# Reading an Antibody Interface: Heavy and Light Chain Contacts on a ThuA-like Protein

The target is a ThuA-like domain-containing protein from Prolixibacteraceae, and the binder is an antibody Fv. The structures and binding effects described here are all computed, not measured.

Target sequence: MVVTGGHDFDRQAFAGLFDSLEQIVWEELVQPKANQLMLETGFEQYDVLAFYDMFQEISNDEQAAFLKLLEQGKPMLFLHHALVSYQEWDEFQNIVGGRYYDQERYKNTPENGFSTYLHDTNIPVRLLAPEHPVTSGLKDFTLFDEVYGNTWVSPDVTPLLGTNHRESSPIIGWEHTYGASKVIYLQPGHGKSSYENPNYRRLLQNALLYLSK

Starting template, heavy and light chains: VH: DVQLQESGPSLVKPSQTLSLTCSVTGDKISRNAWSWIRKFPGNRLEYMGYVAFLDETDYNPSLKSRISITRDTSKNQYYLDLNSVTTEDTATYYCANSEFDYWGQGTLVTVSA VL: DIVLTQSPATLSVTPGNSVSLSCRASQSVSKYLHWYQQKSHESPRLLIKAATERESGIPSRFSGSGSGTDFTLSINSVETEDFGMYFCQQSFSLNKTFGGGTKLEIK

Co-folded model of the target and the binder:
Amino acid sequence: MVVTGGHDFDRQAFAGLFDSLEQIVWEELVQPKANQLMLETGFEQYDVLAFYDMFQEISNDEQAAFLKLLEQGKPMLFLHHALVSYQEWDEFQNIVGGRYYDQERYKNTPENGFSTYLHDTNIPVRLLAPEHPVTSGLKDFTLFDEVYGNTWVSPDVTPLLGTNHRESSPIIGWEHTYGASKVIYLQPGHGKSSYENPNYRRLLQNALLYLSK
Amino acid sequence: DVQLQESGPSLVKPSQTLSLTCSVTGDKISRNAWSWIRKFPGNRLEYMGYVAFLDETDYNPSLKSRISITRDTSKNQYYLDLNSVTTEDTATYYCANSEFDYWGQGTLVTVSA
Amino acid sequence: DIVLTQSPATLSVTPGNSVSLSCRASQSVSKYLHWYQQKSHESPRLLIKAATERESGIPSRFSGSGSGTDFTLSINSVETEDFGMYFCQQSFSLNKTFGGGTKLEIK
């Protein structure tokens, strides 16, 4: 299940990305309906929930339902701007293992300042965990994408991807466990240049297969 | 009750820059994505582009070399700049949210010598 | 660009009769096709989103159907307030496009 909403993107190229993935079958669910359905189902027919939504609101009941999925072990993948979701939900940073502090929506002034972004830049992606199944068959590569700077990354995550890009936080992909669930975040995935990149496609396929096991 | 209002000149000379402002009330522009659409004589609608969260922009490829869409969240306004206009840019210009369920009233801009 | 072709260009109808307006896409847009009404001197008004979902406040005589490349807007028992222009629009690609419109006029 791929959850979208709150941001425009090239759905045709995005579908091409997911359709290219071996052993993966997918469908899209557009917010706010995904959060509403969490109240009714545990999404048992789906092996992985992949989030590509942005700036969602979430009620207290929907928060409890979201946490129940994680307690029951539903694997989750958060892609790119999904890090920016739920700015008013404190627990979300612990679910994802990171936080983007949006100047307009974040409720407090973060100690080290608000997060930054830079569109349309070449990102040297480094494999921080070359023996990990998610990075299998990959070497360091360059991606034309968006970077986030001054994000928070939990000290408890296992770093997977990094970068020396001057405008980026140094860790741009990780995994950790929340409740009974495996959780992965991948910062890349802004647009068509990533959706069509063979290294990004391999990375995404590896992540989904890893989470589905 | 979200409301959008276009403002700017109604007449622009060829080769100049067409500049329009959209003022938004009833919502914060930081909470949505915002677009410009134009309607030519003869009822043809053209999507021009958007500005969104984190100042992300995307533009119609036919306009990409001469269009800029920006925002000022402190004024709750977003803007269209279209450079190097010709008489073919004569149209009614609308601002709208990204889902096109809220539209401004539209402003006719005539490009004429 | 995904081209949307609307037919007919003009549709003359007597109030009380039902009509169907067609929108055909040059390639699949899945369910991401939307319908708008524009009356003279007014801004476009969203009627139907995602091919079939009627917007709040839109009369039940309006309905949408289709997916992929072929879409239909149906108006049961046309009322005098319904005359005007109707546009389809796709959001499947990032570069959104509109159809050429159908003019609904009194016969």

Residues are numbered sequentially along each chain shown, not by an antibody numbering scheme.

## The site and the starting template

The site combines loops, strands and helical surface. Its loop residues G6, H7, D8, F9 and D10 lie beside helix residues R11, Q12 and A15. Other loops supply M54, F55, E57, Y100, D102, E104 and R105, while the strands contribute E28, V30, Y117, H119, E146 and Y148. The surface therefore offers greasy and aromatic patches, several acids, and a few basic or histidine side chains.

In the modelled complex, the heavy chain covers the M54, Y100 and Y117 region with its second loop, CDR-H2, and meets E104 and R105 with its first, CDR-H1. The light chain sits over R11 and Q12 and reaches D8, where light K96 forms a salt bridge.

## The second heavy loop: F53 and E56

The first mutant carries two CDR-H2 mutations, heavy F53Q and heavy E56K. In the template, heavy F53 packs against target M54 and F55. Heavy E56 hydrogen-bonds to target H7 and also lies against H119 and H190.

Predicted engagement of the target by the F53Q/E56K variant wanes severely, so the template stays as it is. The model gives no trustworthy placement for either new side chain, and their contacts cannot be read. A likely reason is chemical mismatch: glutamine is polar where phenylalanine met a greasy surface, and lysine reverses the charge facing the histidines. The two effects cannot be separated.

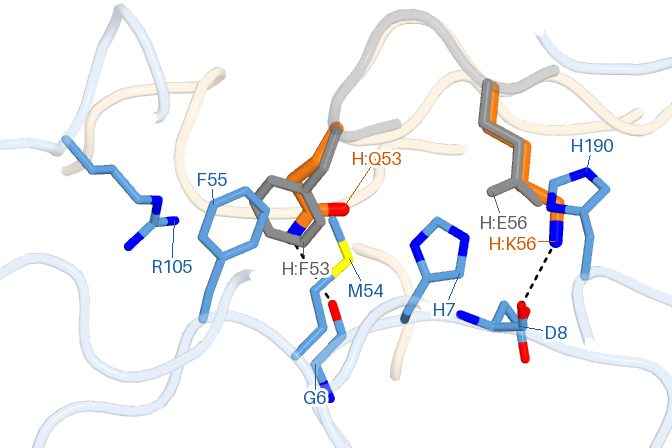
Close-up of heavy F53Q and heavy E56K, with the old side chains in gray, the new ones in orange and target residues including H7, M54, F55 and H190 in blue. These views use one predicted model apiece and draw its polar contacts as dashes; the text goes by what most predictions agree on, which may be fewer bonds.

## The first loops of both chains: heavy S30 and light Y32

The next mutant pairs heavy S30K in CDR-H1 with light Y32N in CDR-L1. Heavy S30 is a small residue that hydrogen-bonds to target E104 and packs on it. Light Y32 lays its ring against target R11 and hydrogen-bonds to E28.

With S30K and Y32N together, the binder is expected to bind far less tightly, and the template is kept. Neither replacement has a reliable modelled position. Lysine could in principle attract E104, so charge alone does not account for the drop. The loss of the aromatic ring at light position 32 may contribute, since asparagine cannot cover R11 in the same way, but the pair leaves the cause open.

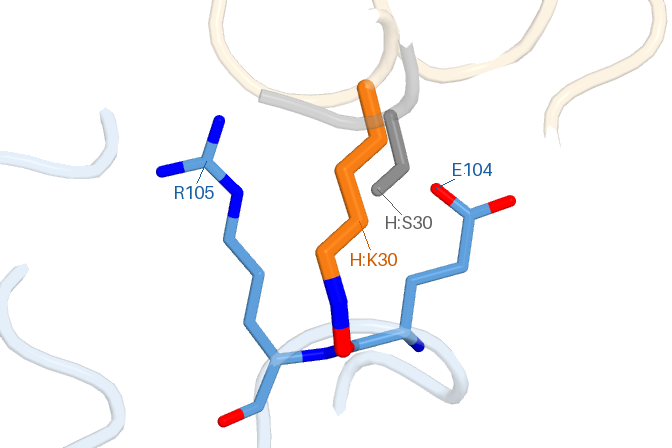
Close-up of heavy S30K, with target residues E104 and R105.

## The third light loop: F92, S93 and L94

Attention moves to CDR-L3, where one mutant combines light F92K with light L94I. Light F92 packs on target R11 and Q12, and its backbone hydrogen-bonds with the backbones of both. Light L94 packs on the neighbouring loop at D8, F9 and D10.

Predicted binding affinity following F92K and L94I turns out far lower, and the template does not change. The interface is no longer modelled with confidence at either position. Lysine places a positive charge near the positive R11 and gives up an aromatic ring, which plausibly hurts. Isoleucine remains greasy but has a different shape, and its share of the loss is unknown.

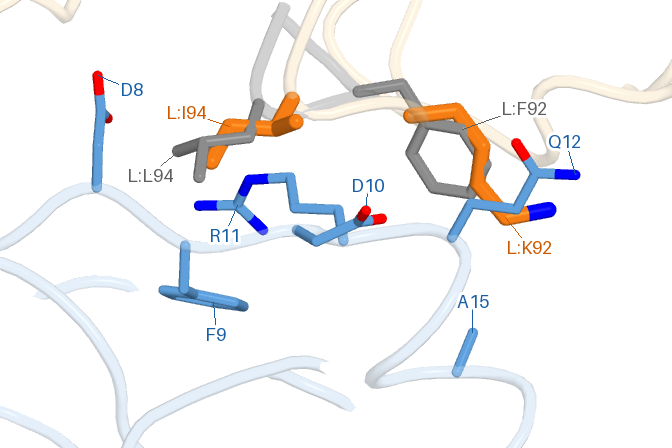
Close-up of light F92K and light L94I, with target residues D8, F9, D10, R11, Q12 and A15.

A second mutant in the same loop joins light S93N to light L94F. Light S93 makes only slight contact with target D10 and Q12, while light L94 provides the packing on D8, F9 and D10 just described.

The predicted affinity for S93N with L94F shows a large decline from the running best, leaving the template intact. Once more, no dependable contacts can be read for the new side chains. Phenylalanine is bulkier than leucine and may not fit the same space, but the accompanying asparagine prevents a firm assignment.

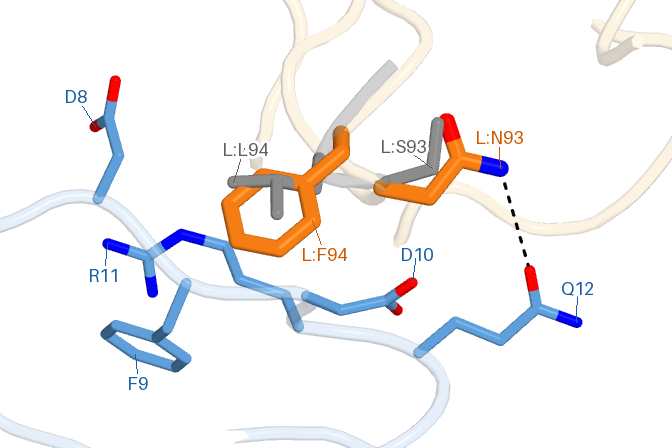
Close-up of light S93N and light L94F, with target residues D8, F9, D10, R11 and Q12.

## Small residues at the edges: heavy S30 and light S91

Heavy S30G and light S91R come together in the following mutant. Heavy S30 has its hydrogen bond and packing with target E104; light S91 only grazes target R11.

What the S30G/S91R variant does to predicted binding, relative to the running best, is essentially nothing, and the template stands. Heavy G30 keeps only a marginal contact with E104, while light R91 touches R11 as lightly as the serine did. The serine's modelled contact with E104 therefore seems to carry little weight in this pair, though a small loss and a small gain could also be cancelling.

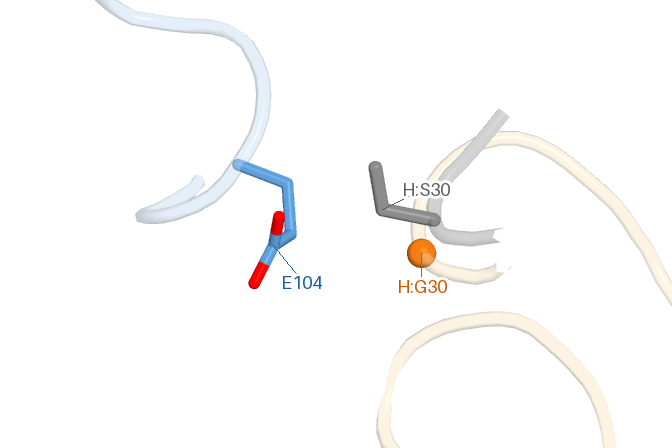
Close-up of heavy S30G, with target residue E104.

## The heavy-chain ridge: positions 53, 54 and 55

The next mutant has a single mutation, heavy F53P. The phenylalanine being replaced packs on target M54 and F55 from CDR-H2.

Engagement of the target by the F53P variant is predicted to intensify, and proline is carried forward into the template. Heavy P53 still packs on F55 but no longer on M54, so the listed contacts do not explain the gain. Proline is greasy and restricts the backbone; a loop held in a favorable shape is one possible reason.

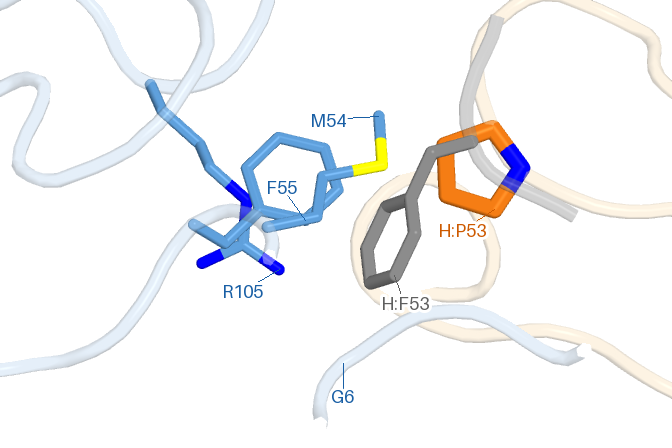
Close-up of heavy F53P, with target residues G6, M54, F55 and R105.

On this new template, heavy L54F in CDR-H2 is combined with heavy S98R in CDR-H3. Heavy L54 packs on target M54 and Y117, and its backbone hydrogen-bonds to H119. Heavy S98 makes only a glancing contact with target D8.

With L54F and S98R, the binder is expected to bind more tightly, and both mutations enter the template. Heavy F54 now packs on M54, V84, Y100 and Y117, a broader greasy and aromatic surface. Heavy R98 packs on G6 and D8 and forms a salt bridge with D8. Both changes look chemically suitable, but their separate contributions are not resolved. Nearby, a backbone hydrogen bond to R105 passes from heavy R31 to heavy S30, and R31 no longer packs there.

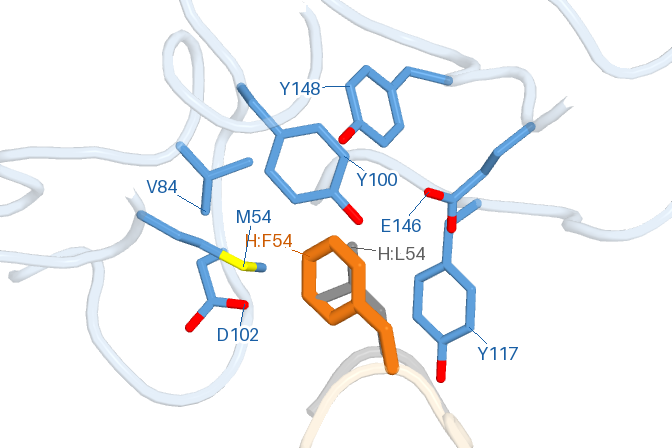
Close-up of heavy L54F, with target residues M54, V84, Y100, D102, Y117, E146 and Y148.

One residue along, heavy D55E lengthens an acidic side chain while keeping its charge. Heavy D55 hydrogen-bonds to target Y117 in the template.

Predicted binding affinity following D55E turns out unchanged, so aspartate stays. Heavy E55 no longer shows the bond to Y117; instead its backbone hydrogen-bonds to H119, and heavy R31 regains packing on R105. One polar contact appears to stand in for another, which may be why the balance holds.

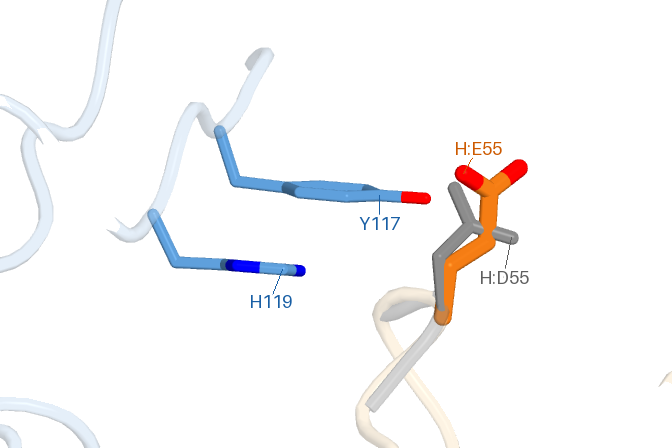
Close-up of heavy D55E, with target residues Y117 and H119.

The next mutant links the two chains, with heavy P53V and light F92H. Heavy P53 packs on target F55. Light F92 packs on target R11, Q12 and A15 while its backbone bonds with those of R11 and Q12.

The predicted affinity for P53V with F92H is a plain decline from the running best, and the template keeps proline and phenylalanine. Heavy V53 actually touches both M54 and F55, so lost packing at that position is not the explanation. Light H92 retains the backbone bonds but loses A15, consistent with a smaller, more polar ring being a poorer cover. Elsewhere, heavy R31 loses a salt bridge with target E57, and heavy D55 loses its bond to Y117, while the backbone of heavy F54 gains one there. The drop cannot be assigned to one mutation.

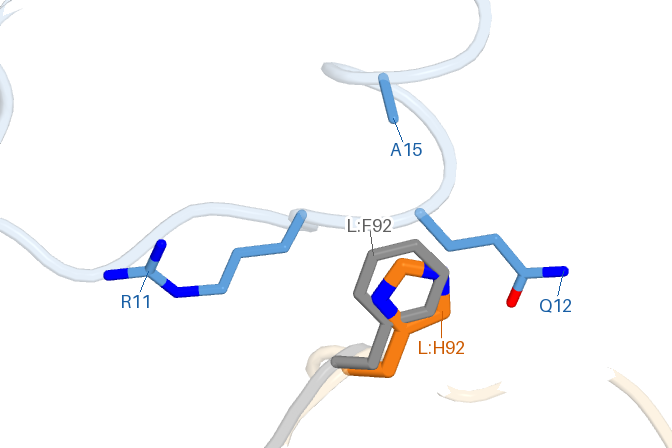
Close-up of light F92H, with target residues R11, Q12 and A15.

Heavy F54G then stands alone. It removes the entire side chain that packs on target M54, V84, Y100 and Y117.

What the F54G variant does to predicted binding, relative to the running best, is reduce it greatly, and phenylalanine remains in the template. The backbone of heavy G54 hydrogen-bonds to Y117, but the packing is gone, as is heavy D55's bond to the same tyrosine. Because this mutation is tested by itself, it gives clear computed support for a large greasy side chain here: a backbone bond does not make up for the missing ring.

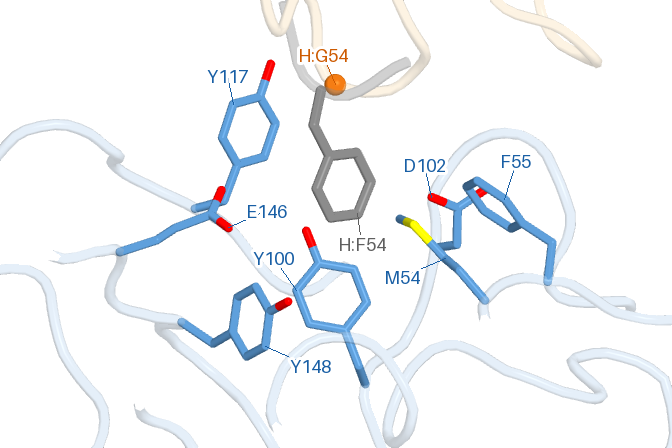
Close-up of heavy F54G, with target residues M54, F55, Y100, D102, Y117, E146 and Y148.

## Charge at the heavy-chain margin: R31 and Y50

Heavy R31K and heavy Y50D form the next mutant. Heavy R31, in CDR-H1, makes a salt bridge with target E57 but lies close to the like-charged R105. Heavy Y50, in CDR-H2, packs on target D8.

Engagement of the target by the R31K/Y50D variant is predicted to wane, and the template is retained. Heavy K31 loses the E57 salt bridge and instead packs on R105, with a backbone hydrogen bond to it. Heavy D50 places a negative charge beside the negative D8, a likely source of repulsion. On the light chain, Y32 gains packing on V30, while F92 loses its backbone bond with Q12. The pair does not show which mutation matters more.

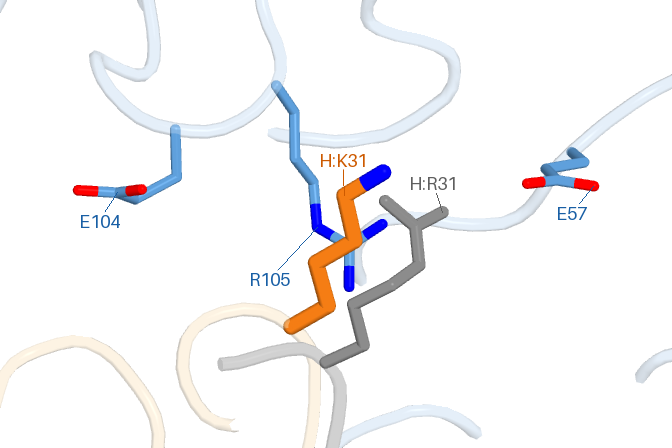
Close-up of heavy R31K, with target residues E57, E104 and R105.

Heavy R31D tests position 31 alone, reversing the charge of a residue that sits between target E57 and R105.

With R31D, the binder is expected to bind just as tightly, and arginine stays in the template. Heavy D31 gives up the salt bridge with E57 and forms one with R105. The target shows both charges here, so a binder residue of either sign can find a partner, which plausibly explains the even result.

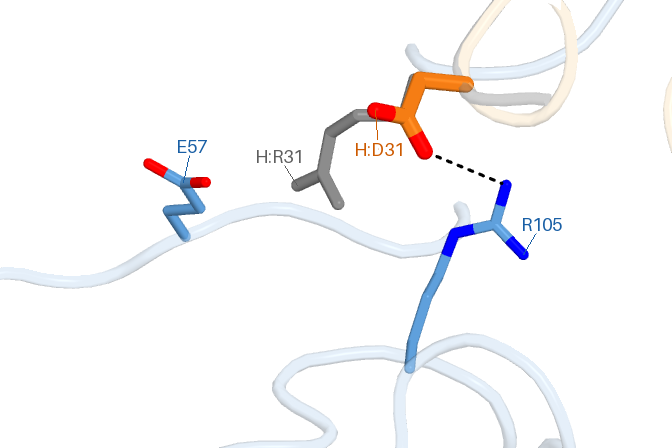
Close-up of heavy R31D, with target residues E57 and R105.

## The light-chain aromatic pair: Y32 and F92

Light F92Y adds a hydroxyl to the ring that packs on target R11, Q12 and A15 and leaves its aromatic character in place.

Predicted binding affinity following F92Y turns out unchanged, and phenylalanine is kept. Light Y92 preserves the backbone bonds and the packing on R11 and Q12, though contact with A15 disappears. An aromatic ring over R11 and Q12 seems to be enough, with or without the hydroxyl.

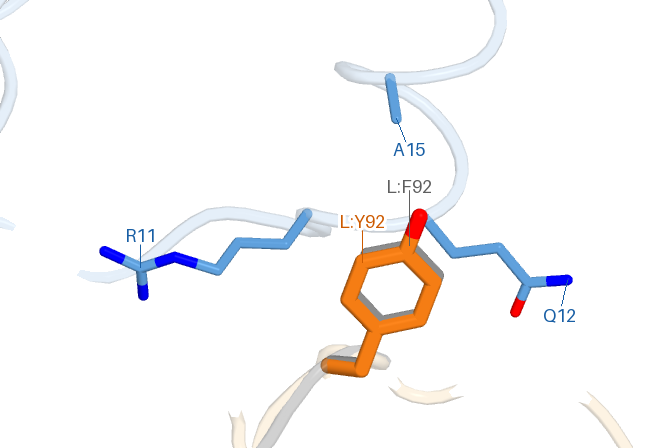
Close-up of light F92Y, with target residues R11, Q12 and A15.

The same F92Y mutation returns in a mutant that also contains light Y32W. Light Y32 packs on target R11 and hydrogen-bonds to E28.

The predicted affinity for Y32W with F92Y is an improvement over the running best, and both mutations are carried forward. Light W32 loses the hydrogen bond to E28 but spreads its packing over R11, E28 and V30. Light Y92 makes the same contacts as when tested alone. Since F92Y by itself leaves the prediction level, the gain appears to depend on W32, probably through its larger aromatic surface, although cooperation between the two rings remains possible.

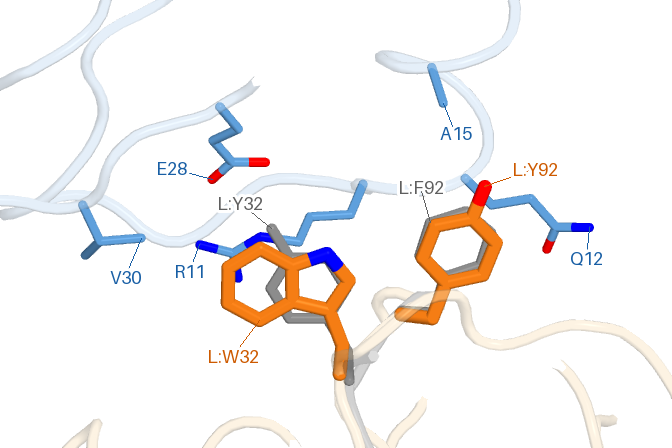
Close-up of light Y32W and light F92Y, with target residues R11, Q12, A15, E28 and V30.

## Facing D8 from the heavy chain: Y50

Heavy Y50R replaces an aromatic side chain that packs on target D8 with a positively charged one.

What the Y50R variant does to predicted binding, relative to the running best, is essentially nothing, so tyrosine stays. Heavy R50 packs on D8 and adds a salt bridge. Heavy R98 and light K96 already offer positive charge to this same acid, so another may bring little further benefit.

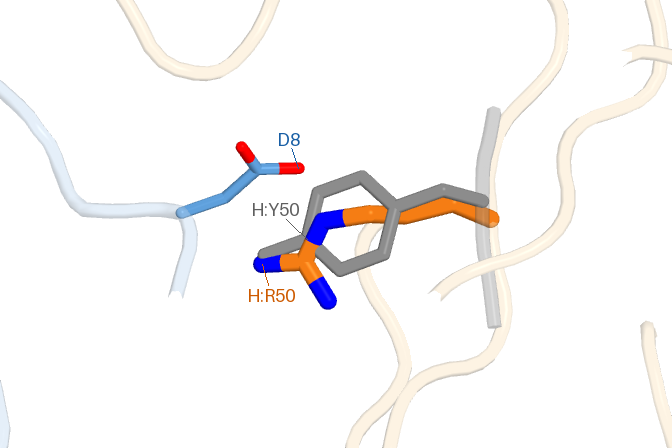
Close-up of heavy Y50R, with target residue D8.

## The final interface and what the target wants

The overall best design carries heavy F53P, L54F and S98R with light Y32W and F92Y, and is predicted to bind far better than the starting antibody.

Final design, heavy and light chains: VH: DVQLQESGPSLVKPSQTLSLTCSVTGDKISRNAWSWIRKFPGNRLEYMGYVAPFDETDYNPSLKSRISITRDTSKNQYYLDLNSVTTEDTATYYCANREFDYWGQGTLVTVSA VL: DIVLTQSPATLSVTPGNSVSLSCRASQSVSKWLHWYQQKSHESPRLLIKAATERESGIPSRFSGSGSGTDFTLSINSVETEDFGMYFCQQSYSLNKTFGGGTKLEIK

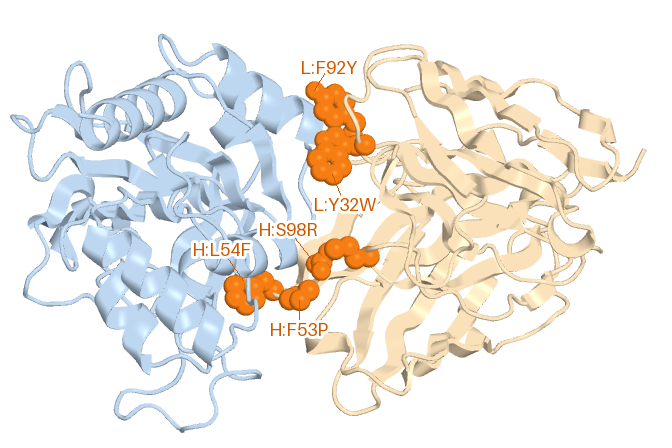
The whole final complex, with the target in pale blue, the binder in pale orange and the side chains that differ from the start as orange spheres.

The predictions favor a large greasy side chain at heavy 54, set among target M54, V84, Y100, Y117 and Y148. Phenylalanine serves there, and glycine alone costs a great deal. At heavy 53, proline is favored over phenylalanine, though contacts do not say why; valine and glutamine appear only in weaker pairs.

On the light chain, the predictions favor aromatic rings at positions 32 and 92, covering target R11 and its neighbours. Tryptophan at 32 looks best, while phenylalanine and tyrosine are interchangeable at 92 when that position is tested alone. Leucine at light 94 is the safer choice over D8, F9 and D10, since isoleucine and phenylalanine both occur in much weaker mutants, albeit never alone.

Target D8 favors positive or neutral partners: light K96 and heavy R98 form salt bridges with it, and heavy 50 accepts tyrosine or arginine. An acid facing D8 is best avoided, with the caution that heavy Y50D is tested only alongside R31K. Heavy 31 tolerates either charge because target E57 and R105 both lie within reach. Heavy 55 accepts either acid. Keeping glutamate at heavy 56, near target H7 and H190, is prudent, but the case against lysine there rests on a double mutant.

The broad lesson is to fill the greasy and aromatic patches first, then match charge where the target presents it, and to expect little from adding charge where a partner is already in place.